# A nanobody against an archaeal FlaD/E domain

A surface that mixes exposed hydrophobic side chains with charges of both signs poses a chemical problem: a binder has to cover the greasy parts without stranding polar groups away from water. The target here, a FlaD/E domain-containing archaeal flagella protein from Halobacteria, offered such a surface, built mostly from helices.

Target sequence: MSAEGEDRDARIEALGDRAREERERFDPPSDPDERALSYLREGLWPVLAVYIEARSSGERLSRAEHAALEDALNEWLELYALCYGVGIDSEFSVRETAELFVETHNIRDTAQLLTHVPARR

Starting nanobody: QVQLVESGGGLVQPGGSLRLSCAASGSLFSLNGMGWYRQAPGKQRELVAHITSGGTTKYADSVKGRFTISRDNAKNTVYLQMNSLKPEDTAVYYCNEDASQSWEVVAQFIDAFGSWGQGTQVTVSS

Folding the sequences together gives this model.
């Protein structure tokens, strides 16, 4: 395993561990938008960044890495939805999510388009 | 929530130097990249310097050779040493903790994340 592959594995593991820790201590926020944005910035975007970096470098993610990224992706999206009081059973593809993000250039719009949370007025 | 506090800006004459600091509160600083950005009045925010978690640095062409980014993981702090300052370097400077280790990804999605700190003003004039 190269030094760069070892760094990537650590990033993926940390993202999944953080999501699990956050879920265990989750308490509904008084400001849903602020907390939701923090989850997107600190959880969802880092997951997408790992995927986009691998794509850009031409390096393929292993099957295990890809699965771990998708698990983390969906855990962060579930936390995002919980900020608004909505439970979702999130099973989105990391590839499709990254493609949508590239099109929107906006992490919040991406999450809302995928999850429909919060509901549009 | 990660909080980032920029400091070290000021008024300097052309050819002068400043050292900016950015203290991050928080959690996974050592695994993230860090970036310095700037925004001049009426212009879009641009990535000026980026340092990976492993210490690899990249710079915008306009500052290459004059600016140096560094990090101290023990203090959760990133620095920007700015030498040979020019009037066109006048801007508000911001730091940000970046999940991406790639200059190209960070530069492409600068505005994707919504919120920035107050920044620190750098003014270069006679």
């Amino acid at each position: 395993m190269s030094a760069e592959g070892e760094d990537r594995d650590a990033r993926i593991e940390a993202l999944g561990d953080r999501a699990r820790e956050e879920r265990e201590r989750f308490d509904p926020p008084s400001d849903p938008d602020e907390r939701a944005l923090s989850y997107l910035r600190e959880g969802l975007w880092p997951v997408l960044a790992v995927y986009i970096e691998a794509r850009s470098s031409g390096e393929r993610l292993s099957r295990a890495e890809h699965a771990a990224l998708e698990d983390a992706l969906n855990e962060w999206l579930e936390l995002y939805a919980l900020c608004y009081g909505v439970g979702i059973d999130s099973e989105f593809s990391v590839r499709e999510t990254a493609e949508l993000f590239v099109e929107t250039h906006n992490i919040r719009d991406t999450a809302q388009l995928l999850t429909h949370v919060p509901a549009r007025r | 929530q990660v909080q980032l506090v920029e400091s070290g800006g000021g008024l300097v004459q052309p050819g002068g130097s400043l050292r900016l600091s950015c203290a991050a509160s928080g959690s996974l600083f050592s695994l993230n990249g860090m970036g310095w950005y700037r925004q001049a009045p009426g212009k879009q925010r641009e990535l000026v310097a980026h340092i990976t978690s492993g210490g690899t640095t990249k710079y915008a062409d306009s500052v290459k050779g004059r600016f140096t980014i560094s990090r101290d993981n023990a203090k959760n702090t990133v620095y920007l040493q700015m030498n040979s300052l020019k009037p066109e370097d006048t801007a508000v400077y911001y730091c940000n903790e970046d999940a991406s280790q790639s200059w190209e990804v960070v530069a492409q999605f600068i505005d994707a994340f919504g919120s920035w700190g107050q920044g620190t003003q750098v003014t270069v004039s006679s």

All structures and outcomes below were computed, with predicted complexes assessed at their interface, and none was measured. Residues are numbered sequentially along each chain, not by an antibody scheme.

The starting nanobody leaned mainly on CDR3, which ran from the target's R11 and E53, past W45, to F101 and I107. Each candidate was made from the best design so far, called the reference, and compared with it.

## CDR3 and the CDR1 edge

The first candidate, S100Y/Q101Y, was predicted to diminish binding sharply. In CDR3, S100 had hydrogen-bonded to the target's E53, and Q101 had done so through its backbone. With two tyrosines, the nanobody could not be placed reliably. The rings may have been too bulky here, though neither swap could be blamed alone.

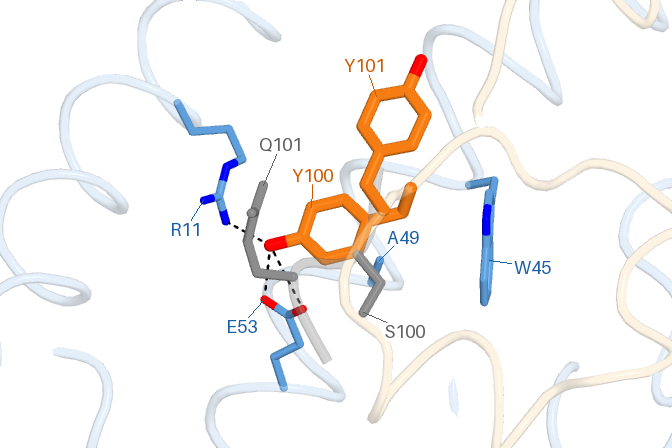
S100Y/Q101Y near the target's R11, W45, A49 and E53, with old side chains gray, new ones orange and target residues blue. Dashes in these pictures mark polar contacts in a single prediction; the text follows the consensus of the predictions, so the two can differ.

Q108L left predicted affinity essentially unchanged. Glutamine and leucine at this CDR3 position both only grazed the target's H105, so the added hydrophobicity probably had little to cover. The starting design remained the reference.

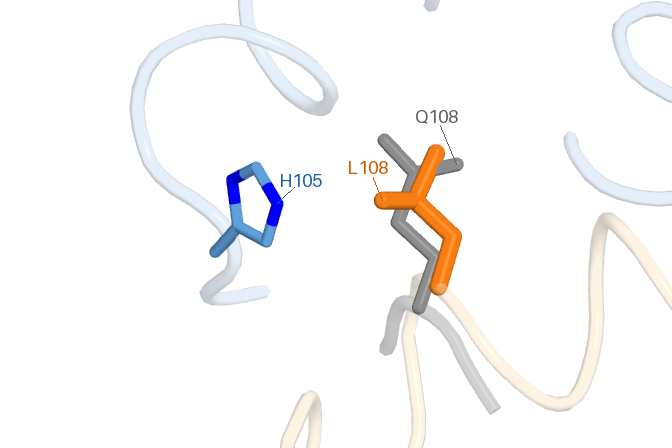
Q108L beside the target's H105.

With L31E, predicted affinity increased greatly. The CDR1 leucine had brushed the target's R11 and A14, whereas glutamate formed a salt bridge with R18. An underused hydrophobic group had become a partner for a positive charge, which likely explained much of the gain. Elsewhere, the binder's Q1 gained packing and a hydrogen bond with the target's E34, and its D98 hydrogen-bonded to the target's W45. This candidate became the reference.

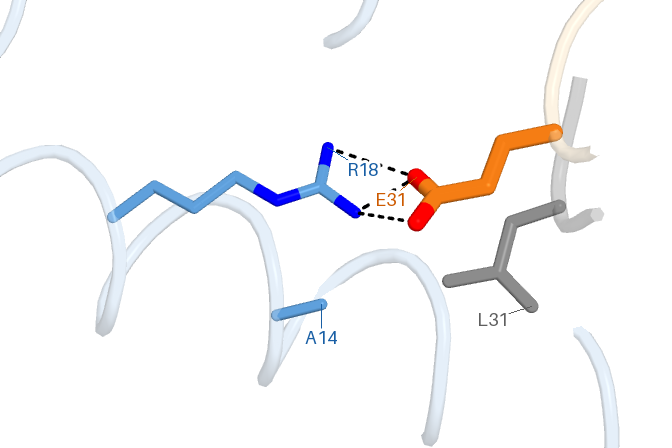
L31E with the target's A14 and R18.

## The hydrophobic face around the target's W45 and F101

F109L caused a steep decrease in predicted affinity. The CDR3 phenylalanine had rested against the target's F101, V102 and H105, and with leucine the modelled placement became uncertain. Hydrophobicity alone was evidently insufficient, suggesting that this patch needed the reach and flat face of a ring.

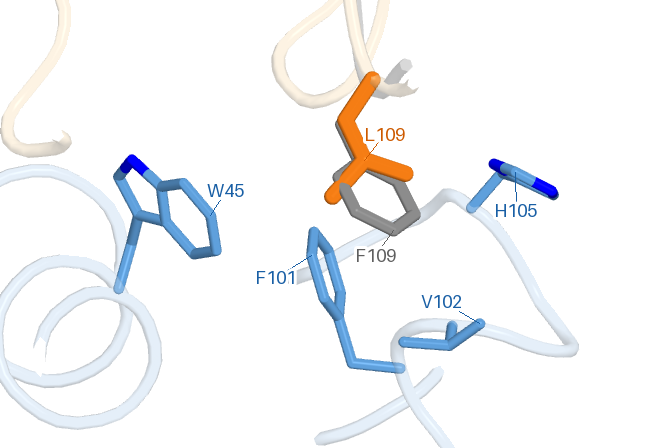
F109L among the target's W45, F101, V102 and H105.

Predicted affinity held about steady with F113R. Farther along CDR3, this phenylalanine had lain against the target's R41, W45 and I107. Arginine kept R41 and W45 but lost I107, while the binder's A112 picked up the target's H105. Arginine's long aliphatic stem and flat tip may have stood in for the ring. The reference kept F113.

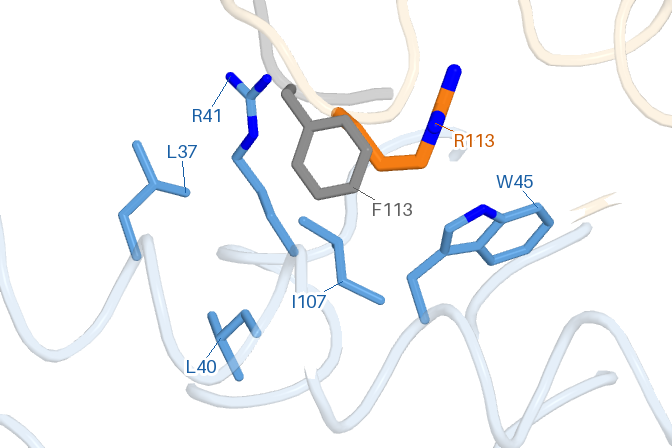
F113R with the target's L37, L40, R41, W45 and I107.

S100R was predicted to diminish binding severely. The serine's hydrogen bond to the target's E53 gave way to a complex with no dependable arrangement. Arginine might seem a natural partner for glutamate, but this result, like the earlier tyrosine pair, suggested too little room for a large side chain. The target's nearby R11 may also have opposed a positive charge.

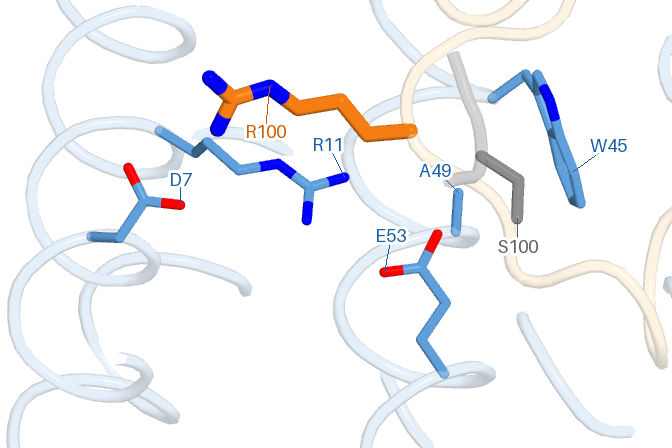
S100R, laid onto the earlier design's pose, near the target's D7, R11, W45, A49 and E53.

A112V was predicted to boost binding. The CDR3 alanine had touched the target's F101 and shared a backbone-to-backbone hydrogen bond with I107. Valine preserved both and added side-chain packing with W45 and I107, apparently filling spare hydrophobic space. The binder's F113 also reached the target's L40, although Q1 lost its hydrogen bond to the target's E34 and D98 its packing with W45. The swap was carried forward alongside L31E.

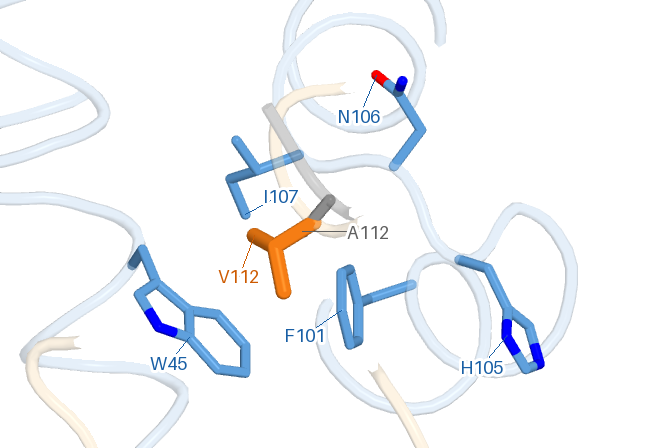
A112V with the target's W45, F101, H105, N106 and I107.

For Q101D/V112A, predicted affinity decreased heavily. Alanine retained the backbone bond to the target's I107 but gave up packing against it, undoing the previous swap. Aspartate at 101 made no lasting contact, and the backbone bond to the target's E53 disappeared.

The surrounding loop suffered too. The binder's S100 and S102 lost contacts with E53, D98 lost its hydrogen bond to W45, and E104 came close to the like-charged E53. New packing by the binder's S100 and V105 did not compensate. Extra negative charge near E53 plausibly added to the cost of the reversal.

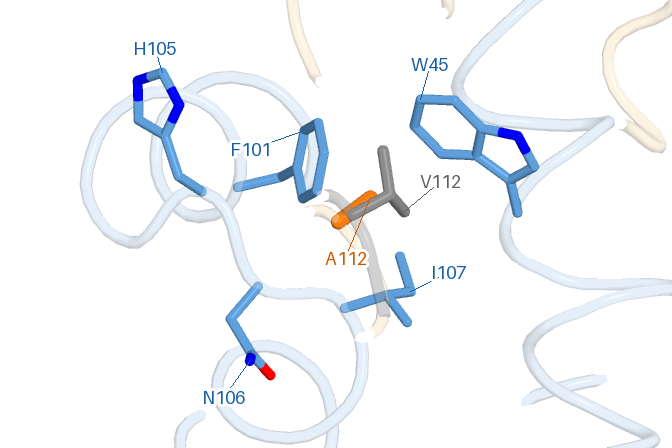
V112A with the target's W45, F101, H105, N106 and I107.

## The C-terminal stretch of CDR3

D111S decreased predicted affinity. Aspartate had made only glancing contact with the target's H105 and N106, and serine still skimmed H105. The binder's S115 also lost its hydrogen bond to the target's R41. These small changes did not clearly explain the result, though D111 may have helped to shape the loop.

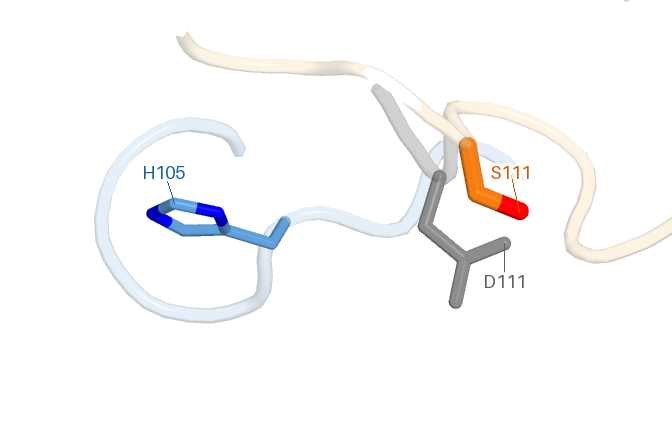
D111S beside the target's H105.

A large drop in predicted affinity followed F113P. In the reference, the ring spanned the target's L37, L40, R41, W45 and I107, of which proline reached only I107. The neighbouring binder residue V112 also lost its backbone bond to I107. Unlike arginine, proline is short and constrains the main chain, so it probably sacrificed both coverage and loop geometry.

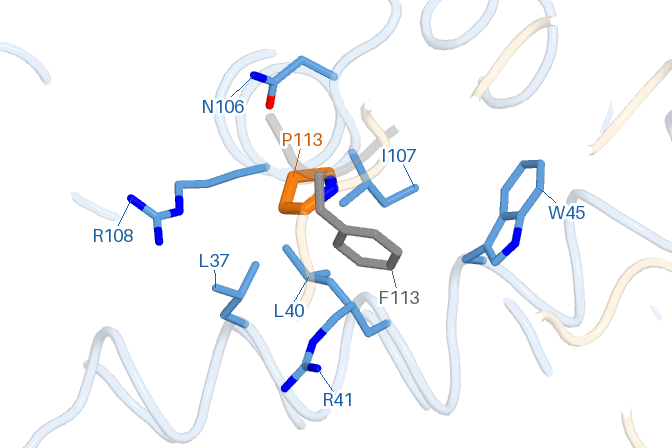
F113P with the target's L37, L40, R41, W45, N106, I107 and R108.

S115V made no appreciable difference to predicted affinity. Serine had hydrogen-bonded to the target's R41, which valine merely brushed. That bond seemed to be worth little, as is common where water competes for both partners. The reference kept its serine.

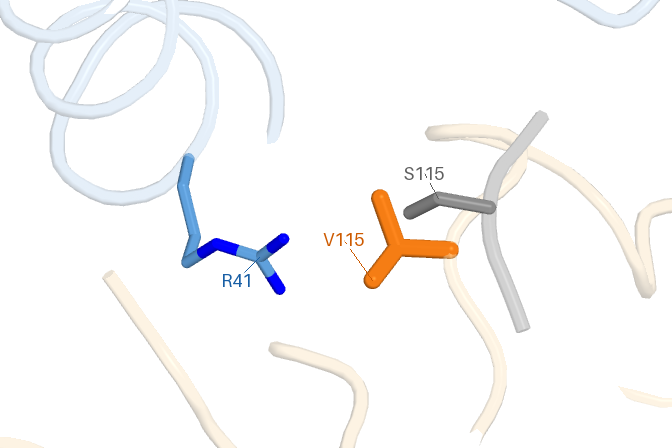
S115V beside the target's R41.

F109N was predicted to diminish binding greatly. The ring's contacts with the target's F101, V102 and H105 were replaced, in a different binding pose, by hydrogen bonds to the backbone of H105 and I107 and packing against N106 and I107. Together with the leucine result, this suggested that the ring anchored the original pose and that polar contacts were a poor substitute.

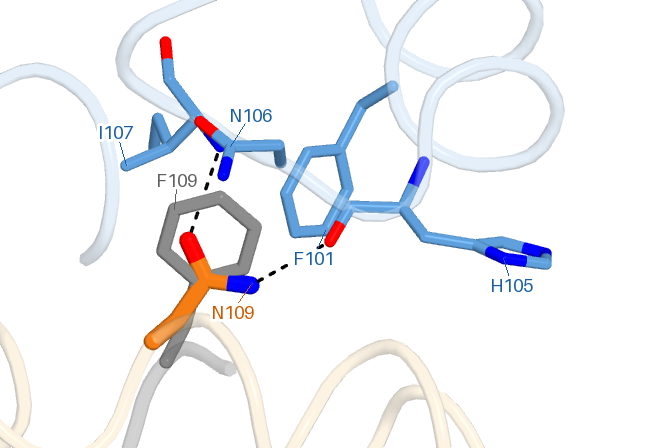
F109N with the target's F101, H105, N106 and I107, the old binder laid onto the new pose.

## CDR2 and the surface around the target's E53

Predicted affinity increased with G54K/S100A. In CDR2, glycine had made no persistent contact, while lysine formed a salt bridge with the target's D7. In CDR3, alanine surrendered the serine's hydrogen bond to E53 and sat lightly against the target's W45, A49 and E53. The binder's S102 gained a backbone bond to E53.

The credit could not be divided between the swaps, but the serine hydroxyl was dispensable in this combination, consistent with small size mattering more at position 100. Both swaps entered the reference.

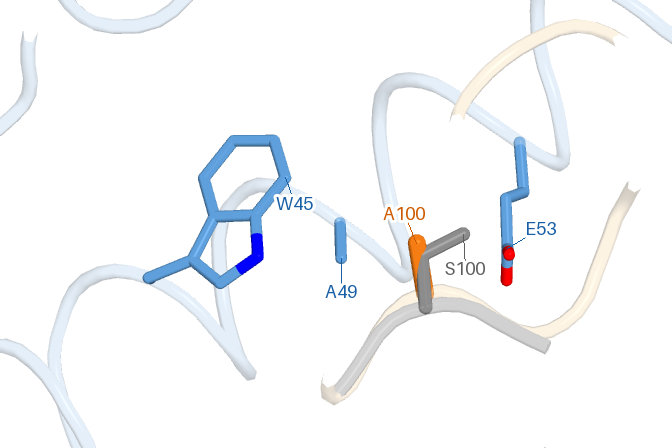
S100A with the target's W45, A49 and E53.

V105E/G114D sharply decreased predicted affinity. The binder's V105 had nestled against the target's W45, I52 and E53, whereas G114 had made no regular contact. With both CDR3 positions acidic, no trustworthy pose emerged. Glutamate could have been partly buried beside E53, and replacing glycine could have strained the loop, but the two effects were not separated.

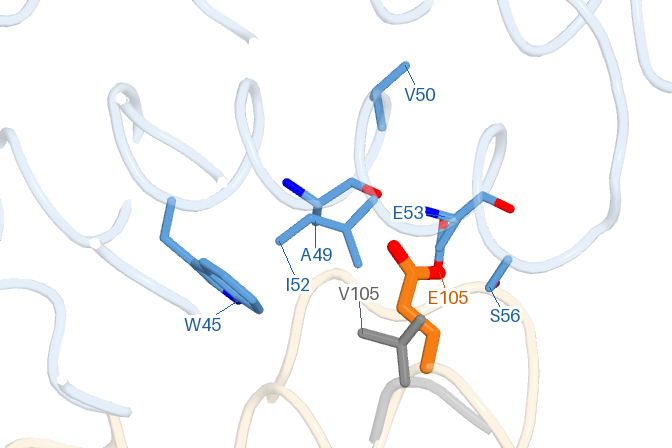
V105E, laid onto the earlier design's pose, with the target's W45, A49, V50, I52, E53 and S56.

V105Q alone was also predicted to diminish binding by a wide margin. Glutamine kept contact with the target's I52 and E53 but lost W45. The binder's S102 lost both its packing and its backbone bond with E53, and new contact between the binder's L28 and the target's R18 did not make up the loss. Even without a charge, a longer polar side chain appeared ill suited to this spot.

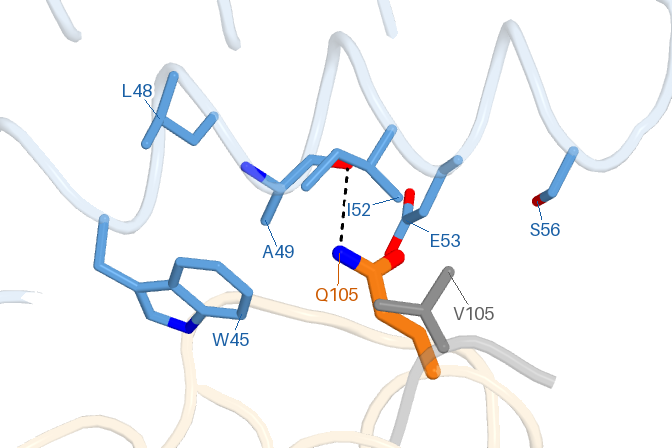
V105Q with the target's W45, L48, A49, I52, E53 and S56.

With Q101N/V105I, predicted affinity fell far below that of the reference. Isoleucine touched the same target residues as valine: W45, I52 and E53. Asparagine, however, lost position 101's backbone bond to E53, while the binder's S102 lost its E53 contacts and D98 its hydrogen bond to W45.

Similar losses had appeared in the candidate containing Q101D, hinting that a shorter side chain at 101 unsettled the loop. The extra bulk of isoleucine could also have displaced it, so neither swap was singled out.

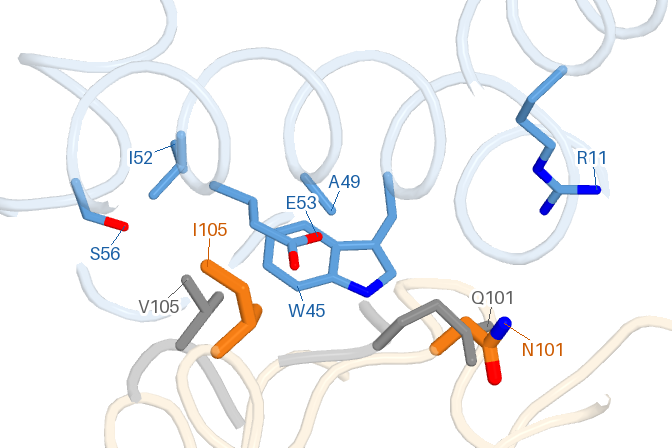
Q101N/V105I with the target's R11, W45, A49, I52, E53 and S56.

## The interface as a whole

The best design carried L31E/G54K/S100A/A112V. Its interface was modelled with confidence, and its predicted affinity was far above that of the starting nanobody.

Final sequence: QVQLVESGGGLVQPGGSLRLSCAASGSLFSENGMGWYRQAPGKQRELVAHITSKGTTKYADSVKGRFTISRDNAKNTVYLQMNSLKPEDTAVYYCNEDAAQSWEVVAQFIDVFGSWGQGTQVTVSS

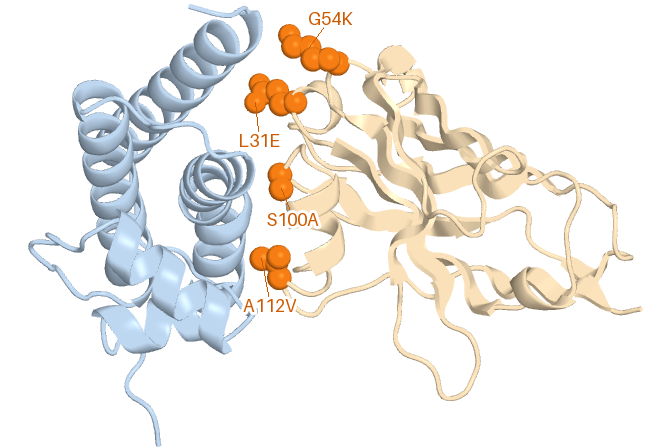
The final complex, with the target pale blue, the binder pale orange and side chains that differ from the start shown as orange spheres.

The predictions favored a closely fitted hydrophobic core supplied by CDR3. They called for phenylalanine at binder position 109 against the target's F101, V102 and H105, and valine at 105 against W45 and I52. Valine at 112 filled the space by the target's W45, F101 and I107 while keeping a backbone bond to I107. Position 113 needed a large side chain, with phenylalanine and arginine about equal.

Around that core, they favored complementary charges: glutamate at binder position 31 for the target's R18 and, with the caveat that it arrived with S100A, lysine at 54 for D7. The best arrangement also kept a small residue at 100, glutamine at 101 and aspartate at 111, with the binder's backbone at 101 and 102 bonded to the target's E53. Positions 108 and 115 each accepted a hydrophobic swap without benefit.

The changes to avoid, by these predictions, were bulk at binder position 100, polar residues at 105, loss of the ring at 109 and proline at 113. Replacing the binder's Q101 or adding acidic groups near the target's E53 also looked risky, although those swaps were only tried in pairs.